Designing a nanobody against a four-helix bundle copper-binding protein

A tryptophan, with its broad aromatic ring, is the most distinctive residue of the site considered here on the four-helix bundle copper-binding protein of Subtercola vilae. The binder is a nanobody (VHH) of 112 residues. All structures and binding outcomes below are computational estimates, and none has been measured.

Target sequence: MNVESLLSIVLSVEIVNAREALWAQLSECIDACAIASEAATDCADECVRFDCDAGSRSVFLLTLDCMAICDAVATSLQHFTGAYPDVTRAIVTGCRSVVETCVWAGLNAHRPGAGHLFWIASCARVERACSKLLQALDTRFEST

Starting nanobody: EVQLVESGGGLVQAGGSLRLSCVASGITLEDLLLAWYRQPPGNERDWVATIYKSIISYADSVKGRFTVSRDNAKNTLYLQMNSLEPEDTATYYCWDDEDEIWGQGTLVTVSS

Modelled complex:
């Protein structure tokens, strides 16, 4: 067995172990992002159909950002291998920032319909999921 | 089993104060989005206030008079209600974003 074959085996085991070790955090983040993206779509559709006021218009633009980042994160995490944890950390950190802003803006809009509150709550779930995943990434990839 | 139990309601004169408590069991409140709602007699349930981490928001009708807080050690959500008005008469409910269940509520009656 040559050195290249040993390195390939070791690298393959490391990638599989990283995904298995983080499966709970990855799965929750994927699921939370999918739910938030769907809720954001429903909020955006309601706003278009029922003529949002000026305060709700800025929240409408955030629903578009929420859809975009949550879809991107869900897709990225479905292909997570642990090979480039700094890339994963960057996209998940960005997602957390976007959904935190969505929660803040949604709560300050002063017109929380049932659909808006569900979307706001789904963003809070994404923020929690992102924070847990980032903490787990820090723990696993902290050395050297 | 997850339960949210509201308490601290009662009869109070206009201008008075009350502090409501919502004690949670079977769930930890610390990282959840938490809210207070109220249902005036014969009316729909209205949003009052929300807390998520350090983000706090209030309905316009209660802003400046009501204060929401959380005690993580006691796993309890609070609503401090000052300068109460007869229009604040309602059954008050707490809510968390993970369970989406309602308790029995606590009745607040504000008399002139």
């Amino acid at each position: 067995m040559n050195v290249e074959s040993l390195l390939s085996i070791v690298l393959s085991v490391e990638i599989v172990n990283a995904r298995e070790a983080l499966w709970a955090q990855l799965s929750e983040c994927i699921d939370a992002c999918a739910i938030a993206s769907e809720a954001a779509t429903d909020c955006a559709d309601e706003c278009v159909r029922f003529d949002c006021d000026a305060g709700s218009r800025s929240v409408f633009l955030l629903t578009l950002d929420c859809m975009a980042i949550c879809d991107a994160v869900a897709t990225s995490l479905q292909h997570f291998t642990g090979a480039y944890p700094d890339v994963t950390r960057a996209i998940v950190t960005g997602c957390r920032s976007v959904v935190e802003t969505c929660v803040w803006a949604g709560l300050n809009a002063h017109r929380p319909g049932a659909g808006h509150l569900f979307w706001i709550a789904s963003c809070a779930r994404v923020e929690r999921a992102c924070s847990k995943l980032l903490q787990a990434l820090d723990t696993r990839f902290e050395s050297t | 089993e997850v339960q949210l139990v509201e308490s601290g309601g009662g009869l109070v004169q206009a201008g008075g104060s009350l502090r409501l408590s919502c004690v949670a069991s079977g769930i930890t409140l610390e990282d959840l989005l938490l809210a207070w709602y109220r249902q005036p007699p014969g009316n729909e349930r209205d949003w009052v206030a929300t807390i998520y981490k350090s983000i706090i928001s209030y309905a316009d009708s209660v802003k400046g008079r009501f204060t929401v807080s959380r005690d993580n050690a006691k796993n309890t959500l609070y609503l401090q209600m000052n300068s109460l008005e007869p229009e604040d008469t309602a059954t008050y409910y707490c809510w968390d974003d993970e369970d989406e269940i309602w308790g029995q509520g606590t009745l607040v009656t504000v008399s002139s």

Residues are numbered sequentially along each chain, so nanobody positions do not follow an antibody numbering scheme. On the target, the tryptophan is W104, a neighbour of V103 and L107. Another helical stretch supplies the nonpolar L117, I120, A121 and A124, followed by the charged E127 and R128.

The starting nanobody meets this surface with its three binding loops and part of its framework. In CDR1, L32 rests against target R128, and L33 against I120, A121 and A124. In CDR2, T50, I55 and S57 gather around target L107, with I55 also touching W104, while Y52 reaches V103, A124 and E127, and K53 forms a salt bridge with E127. In CDR3, W95 touches target A121 and D97 pairs with R128. Framework residues Y37 and W47 contact target L117 and P112, respectively. Each variant is built on the running best and compared with it, and every substitution is in the nanobody.

1. What I to T at position 56 and E to D at position 100 produce together is tighter predicted binding. Position 56, in CDR2, has no steady contact with the target before or after. In CDR3, the nanobody's E100 grazes target F118, and the shorter aspartate loses even that contact. The contacts do not explain the gain, and neither substitution can be credited alone. Both are carried forward in the running best.

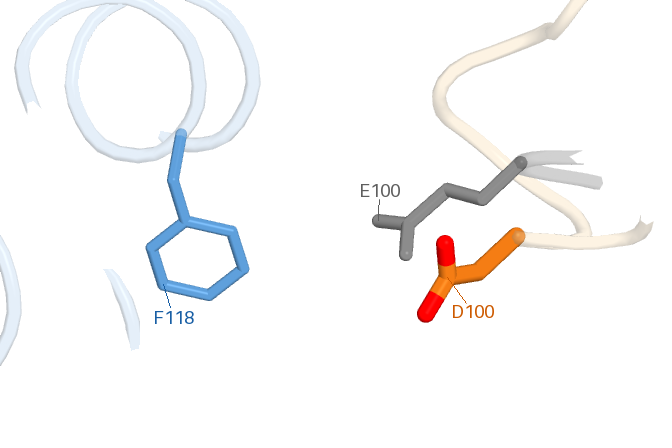
E to D at position 100 is shown with target F118, with the old side chain gray, the new one orange and target residues blue. Dashes in these pictures mark polar contacts in a single prediction; the discussion ignores those that don't recur across predictions.

2. In the model, combining I to V at position 55, S to G at position 57 and D to E at position 99 appears to boost binding. Valine, though smaller than isoleucine, still nestles against target W104 and L107. Glycine gives up the serine's hydrogen bond to the L107 backbone and only brushes that residue, while position 99 in CDR3 makes no lasting contact in either form. Less bulk, or the backbone freedom of glycine, may let CDR2 settle more comfortably around L107. All three substitutions join the running best.

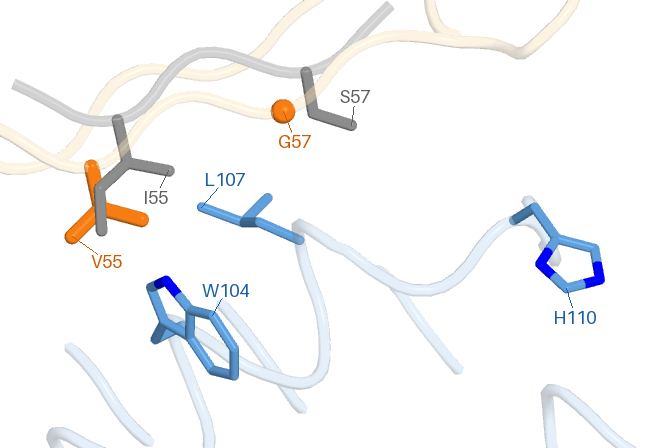
I to V at position 55 and S to G at position 57 are shown with target W104, L107 and H110.

3. Were the binder to take on Y to F at position 52, G to Q at position 57 and D to E at position 97, the predicted result would be a large loss of binding. In the running best, Y52 lies against target V103 and A124 and hydrogen-bonds to E127 and the A124 backbone. Phenylalanine lacks its hydroxyl, glutamine adds bulk beside L107, and glutamate lengthens the side chain that pairs with R128. The variant has no reliable modelled pose, so the cause cannot be traced, and it is set aside.

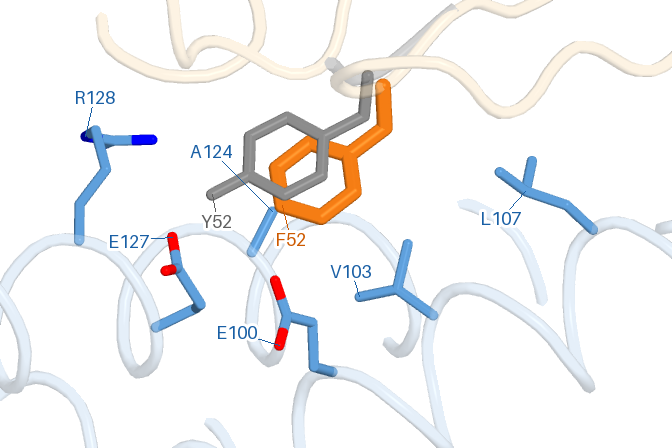
Y to F at position 52 is shown with target V103, A124, E127 and R128.

4. Y to L at position 52 with T to N at position 56 produces far weaker predicted binding. Leucine offers neither the ring nor the hydroxyl that Y52 presents to target V103, A124 and E127. T56 has only marginal contact with L107 and N108, which makes position 52 the likelier cause, but the model cannot place this variant with confidence. Neither substitution is kept.

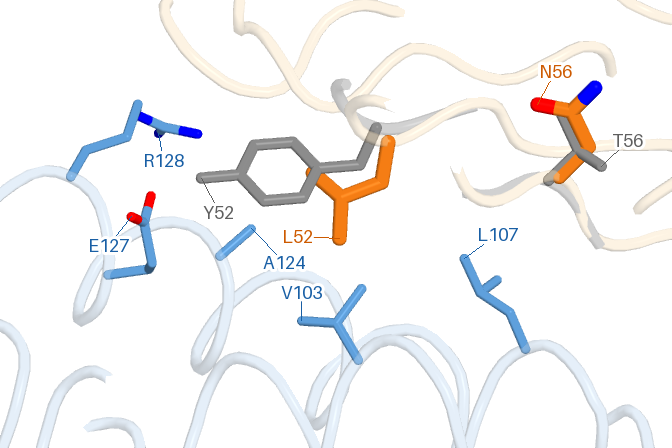
Y to L at position 52 and T to N at position 56, laid onto the earlier design's pose, are shown with target V103, L107, A124, E127 and R128.

5. By computation, L to N at position 32 with T to A at position 56 appears to be neutral. The leucine's packing against target R128 dwindles to a light touch with asparagine, and alanine grazes L107 where threonine grazed both L107 and N108. This suggests that neither position needs much nonpolar bulk. The running best is unchanged.

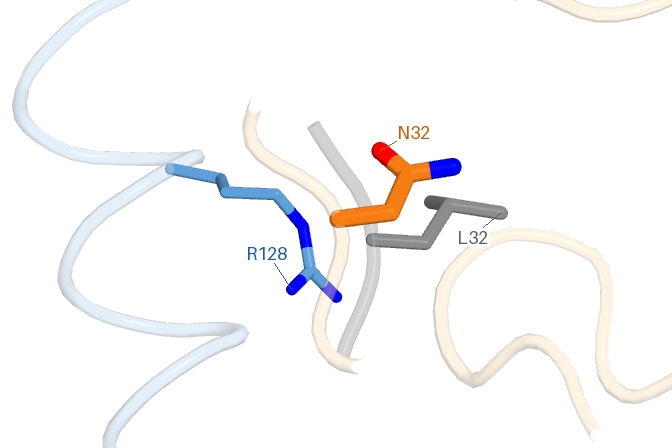
L to N at position 32 is shown with target R128.

6. With L to P at position 32, L to Q at position 33 and D to V at position 97, the expected result is a severe loss of binding. Proline constrains the CDR1 backbone near target R128, glutamine puts a polar amide where leucine covered I120, A121 and A124, and valine cannot form the salt bridge to R128. Any of these could be costly, and no dependable pose emerges to distinguish them. The variant is discarded.

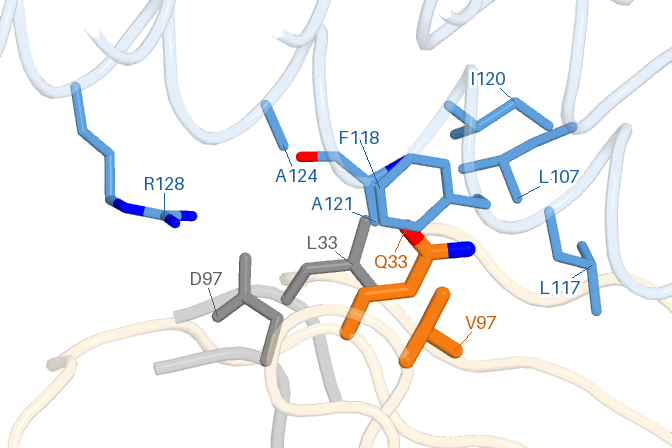
L to Q at position 33 and D to V at position 97 are shown with target I120, A121, A124, R128 and nearby residues.

7. What L to Y at position 32, V to I at position 55 and W to M at position 95 produce is essentially unaltered predicted binding. Tyrosine leans on target R128 as leucine did. Isoleucine keeps W104 but trades L107 for V103, and the nanobody's Y52 gains packing against E127. W95 only skims A121 in the running best, so little seems to be lost when methionine makes no steady contact. These substitutions are not adopted.

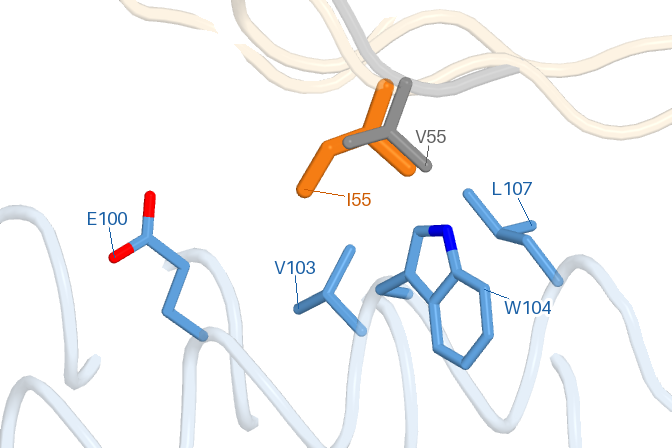
V to I at position 55 is shown with target V103, W104 and L107.

8. According to the prediction, V to A at position 55 with G to A at position 57 appears to compromise binding badly. Alanine at 55 loses target W104 and scarcely reaches L107, whereas the new methyl group at 57 packs against L107. Either the branched side chain at 55 is missed, or a side chain at 57 is unwelcome, or both. The running best keeps valine and glycine.

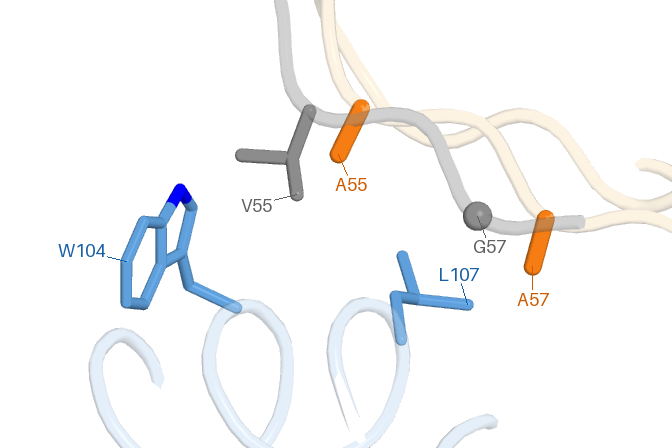
V to A at position 55 and G to A at position 57 are shown with target W104 and L107.

9. Were the binder to take on D to N at position 31 and Y to D at position 52, the computed result would be little change in binding. Position 31, in CDR1, touches target R128 lightly in either form. Aspartate at 52 keeps contact with V103 but loses the packing on A124 and the hydrogen bonds to its backbone and to E127. The contacts do not explain this tolerance, which warns against treating the tyrosine's hydrogen bonds as indispensable. The running best stays as it is.

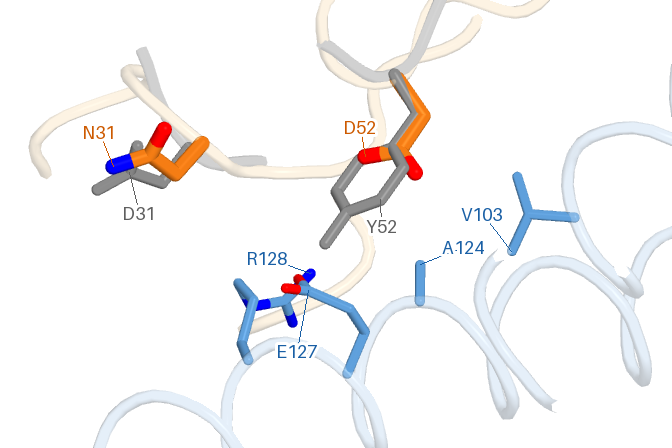
Y to D at position 52 and D to N at position 31 are shown with target V103, A124, E127 and R128.

10. V to L at position 55 with G to S at position 57 produces much weaker predicted binding. Leucine still lies against target W104 and L107, and serine restores both packing on L107 and the hydrogen bond to its backbone. The contacts look richer and so do not account for the loss, although crowding or strain in CDR2 is a possibility. The pair is dropped.

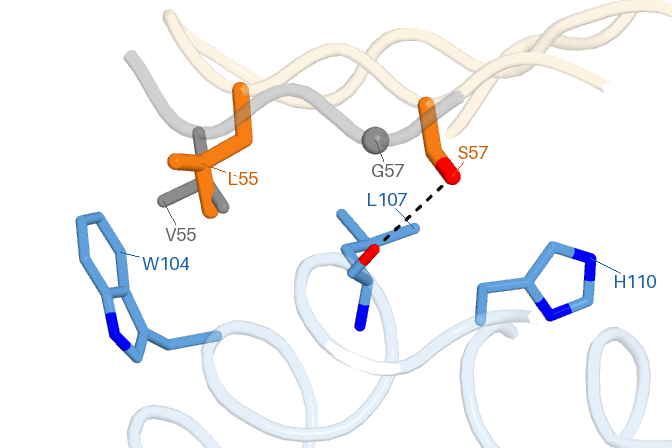
V to L at position 55 and G to S at position 57 are shown with target W104, L107 and H110.

11. In the model, V to I at position 55 with G to S at position 57 appears to compromise binding sharply. These are the starting residues, and they make their original contacts with target W104 and L107, including the serine's hydrogen bond. Because E99 remains, the result points to the CDR2 pair as a source of the gain in variant 2. Isoleucine was tolerated alongside glycine in variant 7, albeit with other changes, so serine is the stronger suspect. Valine and glycine are retained.

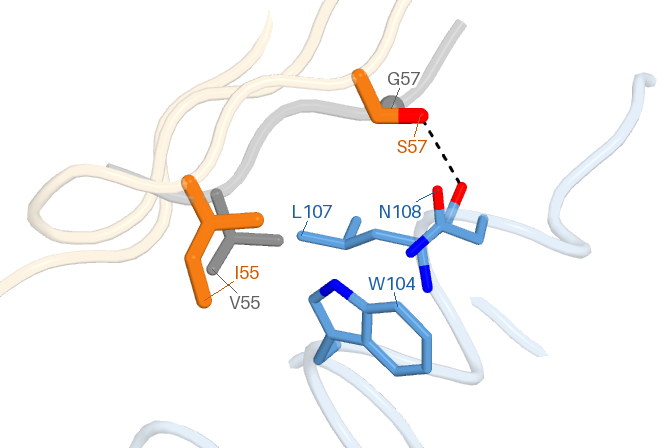
V to I at position 55 and G to S at position 57 are shown with target W104, L107 and N108.

12. Were the binder to take on L to F at position 32, V to F at position 55 and D to W at position 97, a large loss of binding would be expected. An aromatic ring at 32 was tolerated beside target R128 in variant 7. More plausibly, phenylalanine is too large for the valine's place against W104 and L107, or tryptophan is a poor replacement for the aspartate paired with R128. There is no trustworthy pose to test either idea, and the variant is set aside.

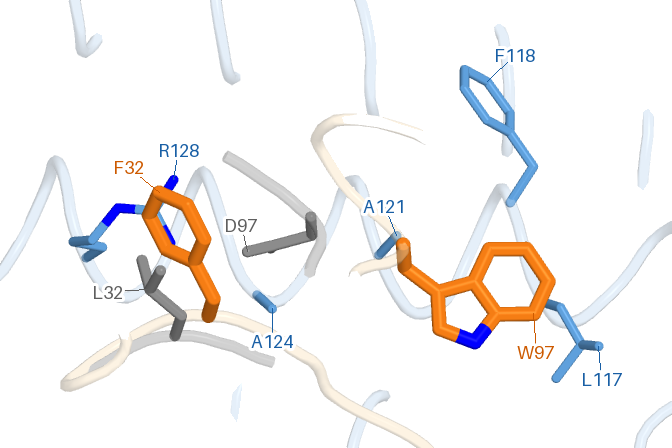
D to W at position 97 and L to F at position 32 are shown with target L117, F118, A121, A124 and R128.

13. What L to I at position 33 and V to Y at position 55 produce is far weaker predicted binding. Isoleucine branches closer to the backbone than leucine and may fit target I120, A121 and A124 less well. Tyrosine brings a large ring to the valine's place beside W104 and L107. As with phenylalanine there, the model finds no convincing pose, but neither variant isolates position 55. The running best is unchanged.

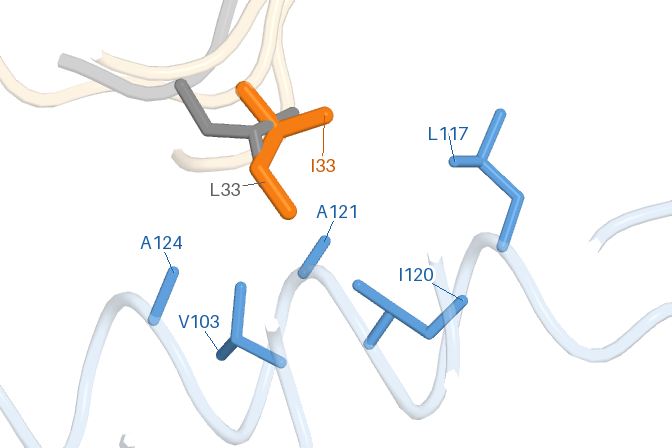
L to I at position 33 is shown with target I120, A121, A124 and nearby residues.

14. By computation, V to I at position 55 with D to N at position 97 appears to compromise binding. Isoleucine preserves the packing on target W104 and L107. Asparagine loses the salt bridge to R128 and instead rests on A121, hydrogen-bonding to its backbone, while the nanobody's D31 gains a backbone hydrogen bond with R128. Since asparagine resembles aspartate in size, the missing charge is a reasonable explanation, though isoleucine may contribute. Neither substitution is carried forward.

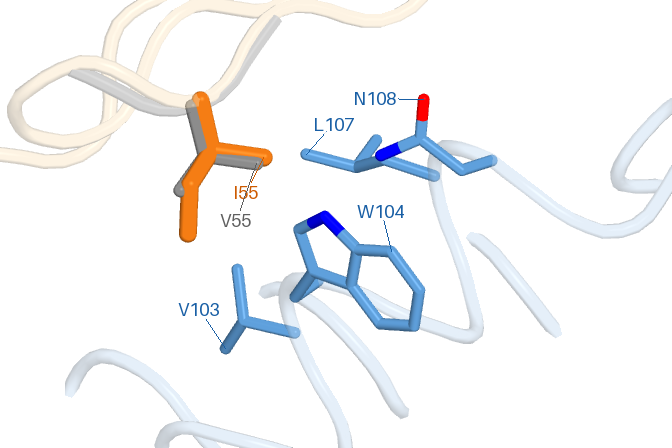
V to I at position 55 is shown with target V103, W104, L107 and N108.

15. With L to I at position 29 and L to S at position 32, both in CDR1, the predicted result is an improvement in binding. Position 29 has no steady target contact in either form. Serine at 32 only brushes target R128, but the neighbouring D31 now packs against that arginine and makes a backbone hydrogen bond with it. The loop may be settling closer to R128, although asparagine at 32 brought no such gain and the roles of the two substitutions cannot be separated. Both enter the running best.

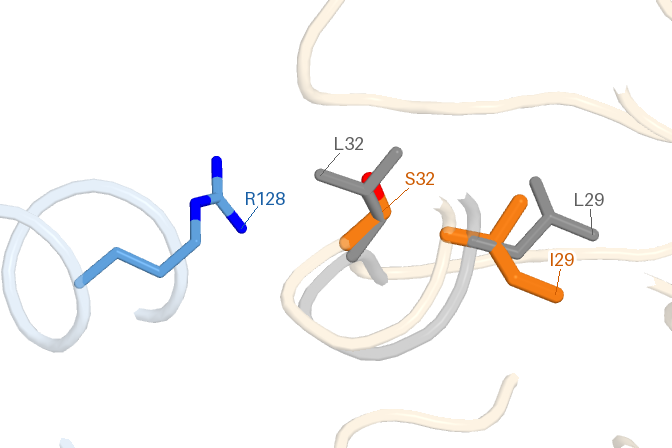
L to S at position 32 and L to I at position 29 are shown with target R128.

16. D to Y at position 31, Y to I at position 52 and D to I at position 97 produce much weaker predicted binding. Y31 still packs on target R128 but loses the backbone hydrogen bond. I52 retains only the packing on A124, and I97 exchanges the R128 salt bridge for contact with L117 and F118. The whole pose shifts: the nanobody's Y37 and T50 meet target L117 and its D46 pairs with R111, while L33 loses A124 and W47 loses L117. These new contacts apparently cannot replace the polar ones around E127 and R128, and the variant is discarded.

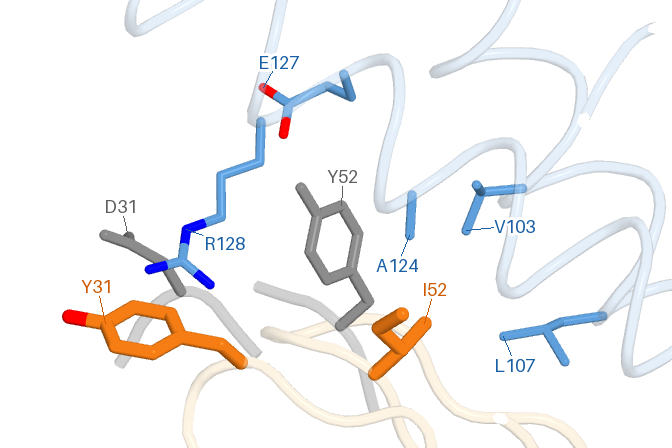
Y to I at position 52 and D to Y at position 31 are shown with target V103, A124, E127 and R128.

17. According to the prediction, T to D at position 56 with G to L at position 57 appears to compromise binding severely. Both original residues sit at the edge of target L107, and T56 also grazes N108. Aspartate adds charge there and leucine adds bulk, and the complex can no longer be modelled reliably. The result fits a preference for glycine at 57, without clearing the aspartate. The pair is not kept.

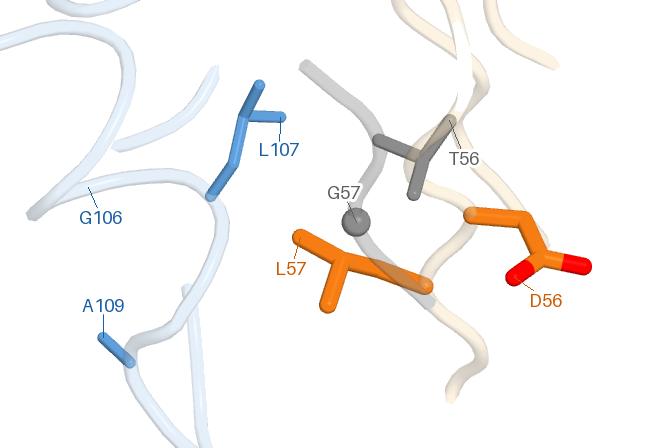
G to L at position 57 and T to D at position 56 are shown with target G106, L107 and A109.

18. Were the binder to take on T to Q at position 50, Y to V at position 52 and K to G at position 53, the computed result would be a large loss of binding. Glutamine lengthens a side chain that sits against target L107. Valine removes the tyrosine that spans V103, A124 and R128 and hydrogen-bonds to E127, and glycine removes the lysine's salt bridge to that same glutamate. No credible pose is found, so the loss cannot be apportioned. The running best stands.

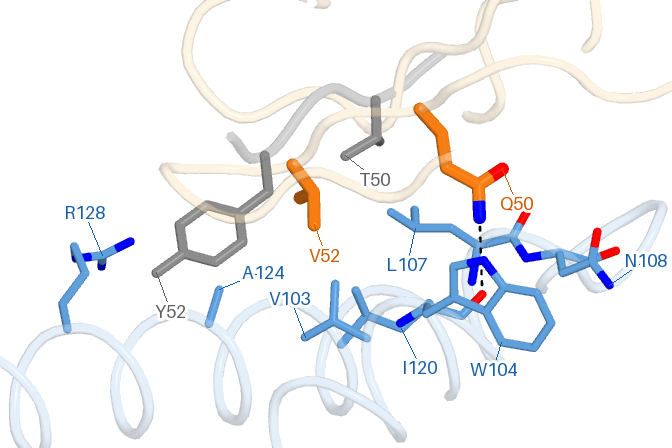
Y to V at position 52 and T to Q at position 50 are shown with target V103, L107, A124, R128 and nearby residues.

The best design overall is variant 15, which also carries the substitutions of variants 1 and 2. It differs from the start at I29, S32, V55, T56, G57, E99 and D100. Its modelled interface is confident, and it is predicted to bind far better than the starting nanobody.

Final nanobody: EVQLVESGGGLVQAGGSLRLSCVASGITIEDSLLAWYRQPPGNERDWVATIYKSVTGYADSVKGRFTVSRDNAKNTLYLQMNSLEPEDTATYYCWDDEEDIWGQGTLVTVSS

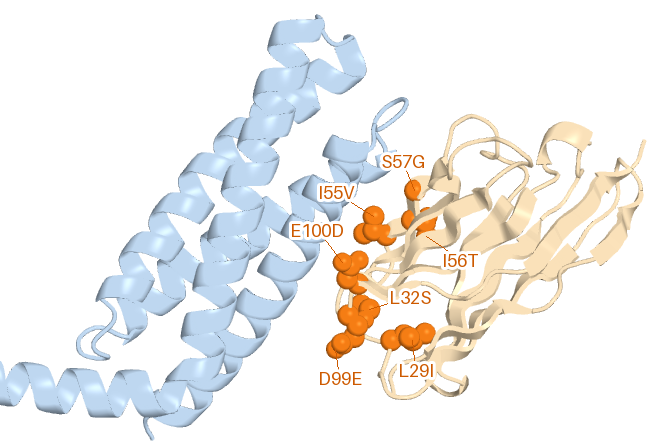
The whole final complex is shown with the target pale blue, the binder pale orange and the side chains that differ from the start as orange spheres.

For this target, the predictions favor close-fitting nonpolar side chains on the helices, with complementary charges beside them. At target W104 and L107, they favor a compact branched residue at binder position 55, preferably valine, with glycine at 57 and T50 alongside. Binder L33 covers target I120, A121 and A124, and framework W47 covers P112 and L117. At the charged end, binder K53 pairs with target E127 and D97 with R128, which D31 also contacts, in a CDR1 carrying I29 and S32. Tyrosine at 52 links the nonpolar and charged regions and is the safest choice there, although aspartate is tolerated in one variant. Positions 32 and 95 appear more forgiving.

The predictions argue against any side chain tried at 57, even one that adds a hydrogen bond, and against alanine or an aromatic ring at 55. They also disfavor replacing L33 or D97, or putting a purely nonpolar residue at 52. Because every variant combines substitutions, these preferences are inferences from recurring patterns.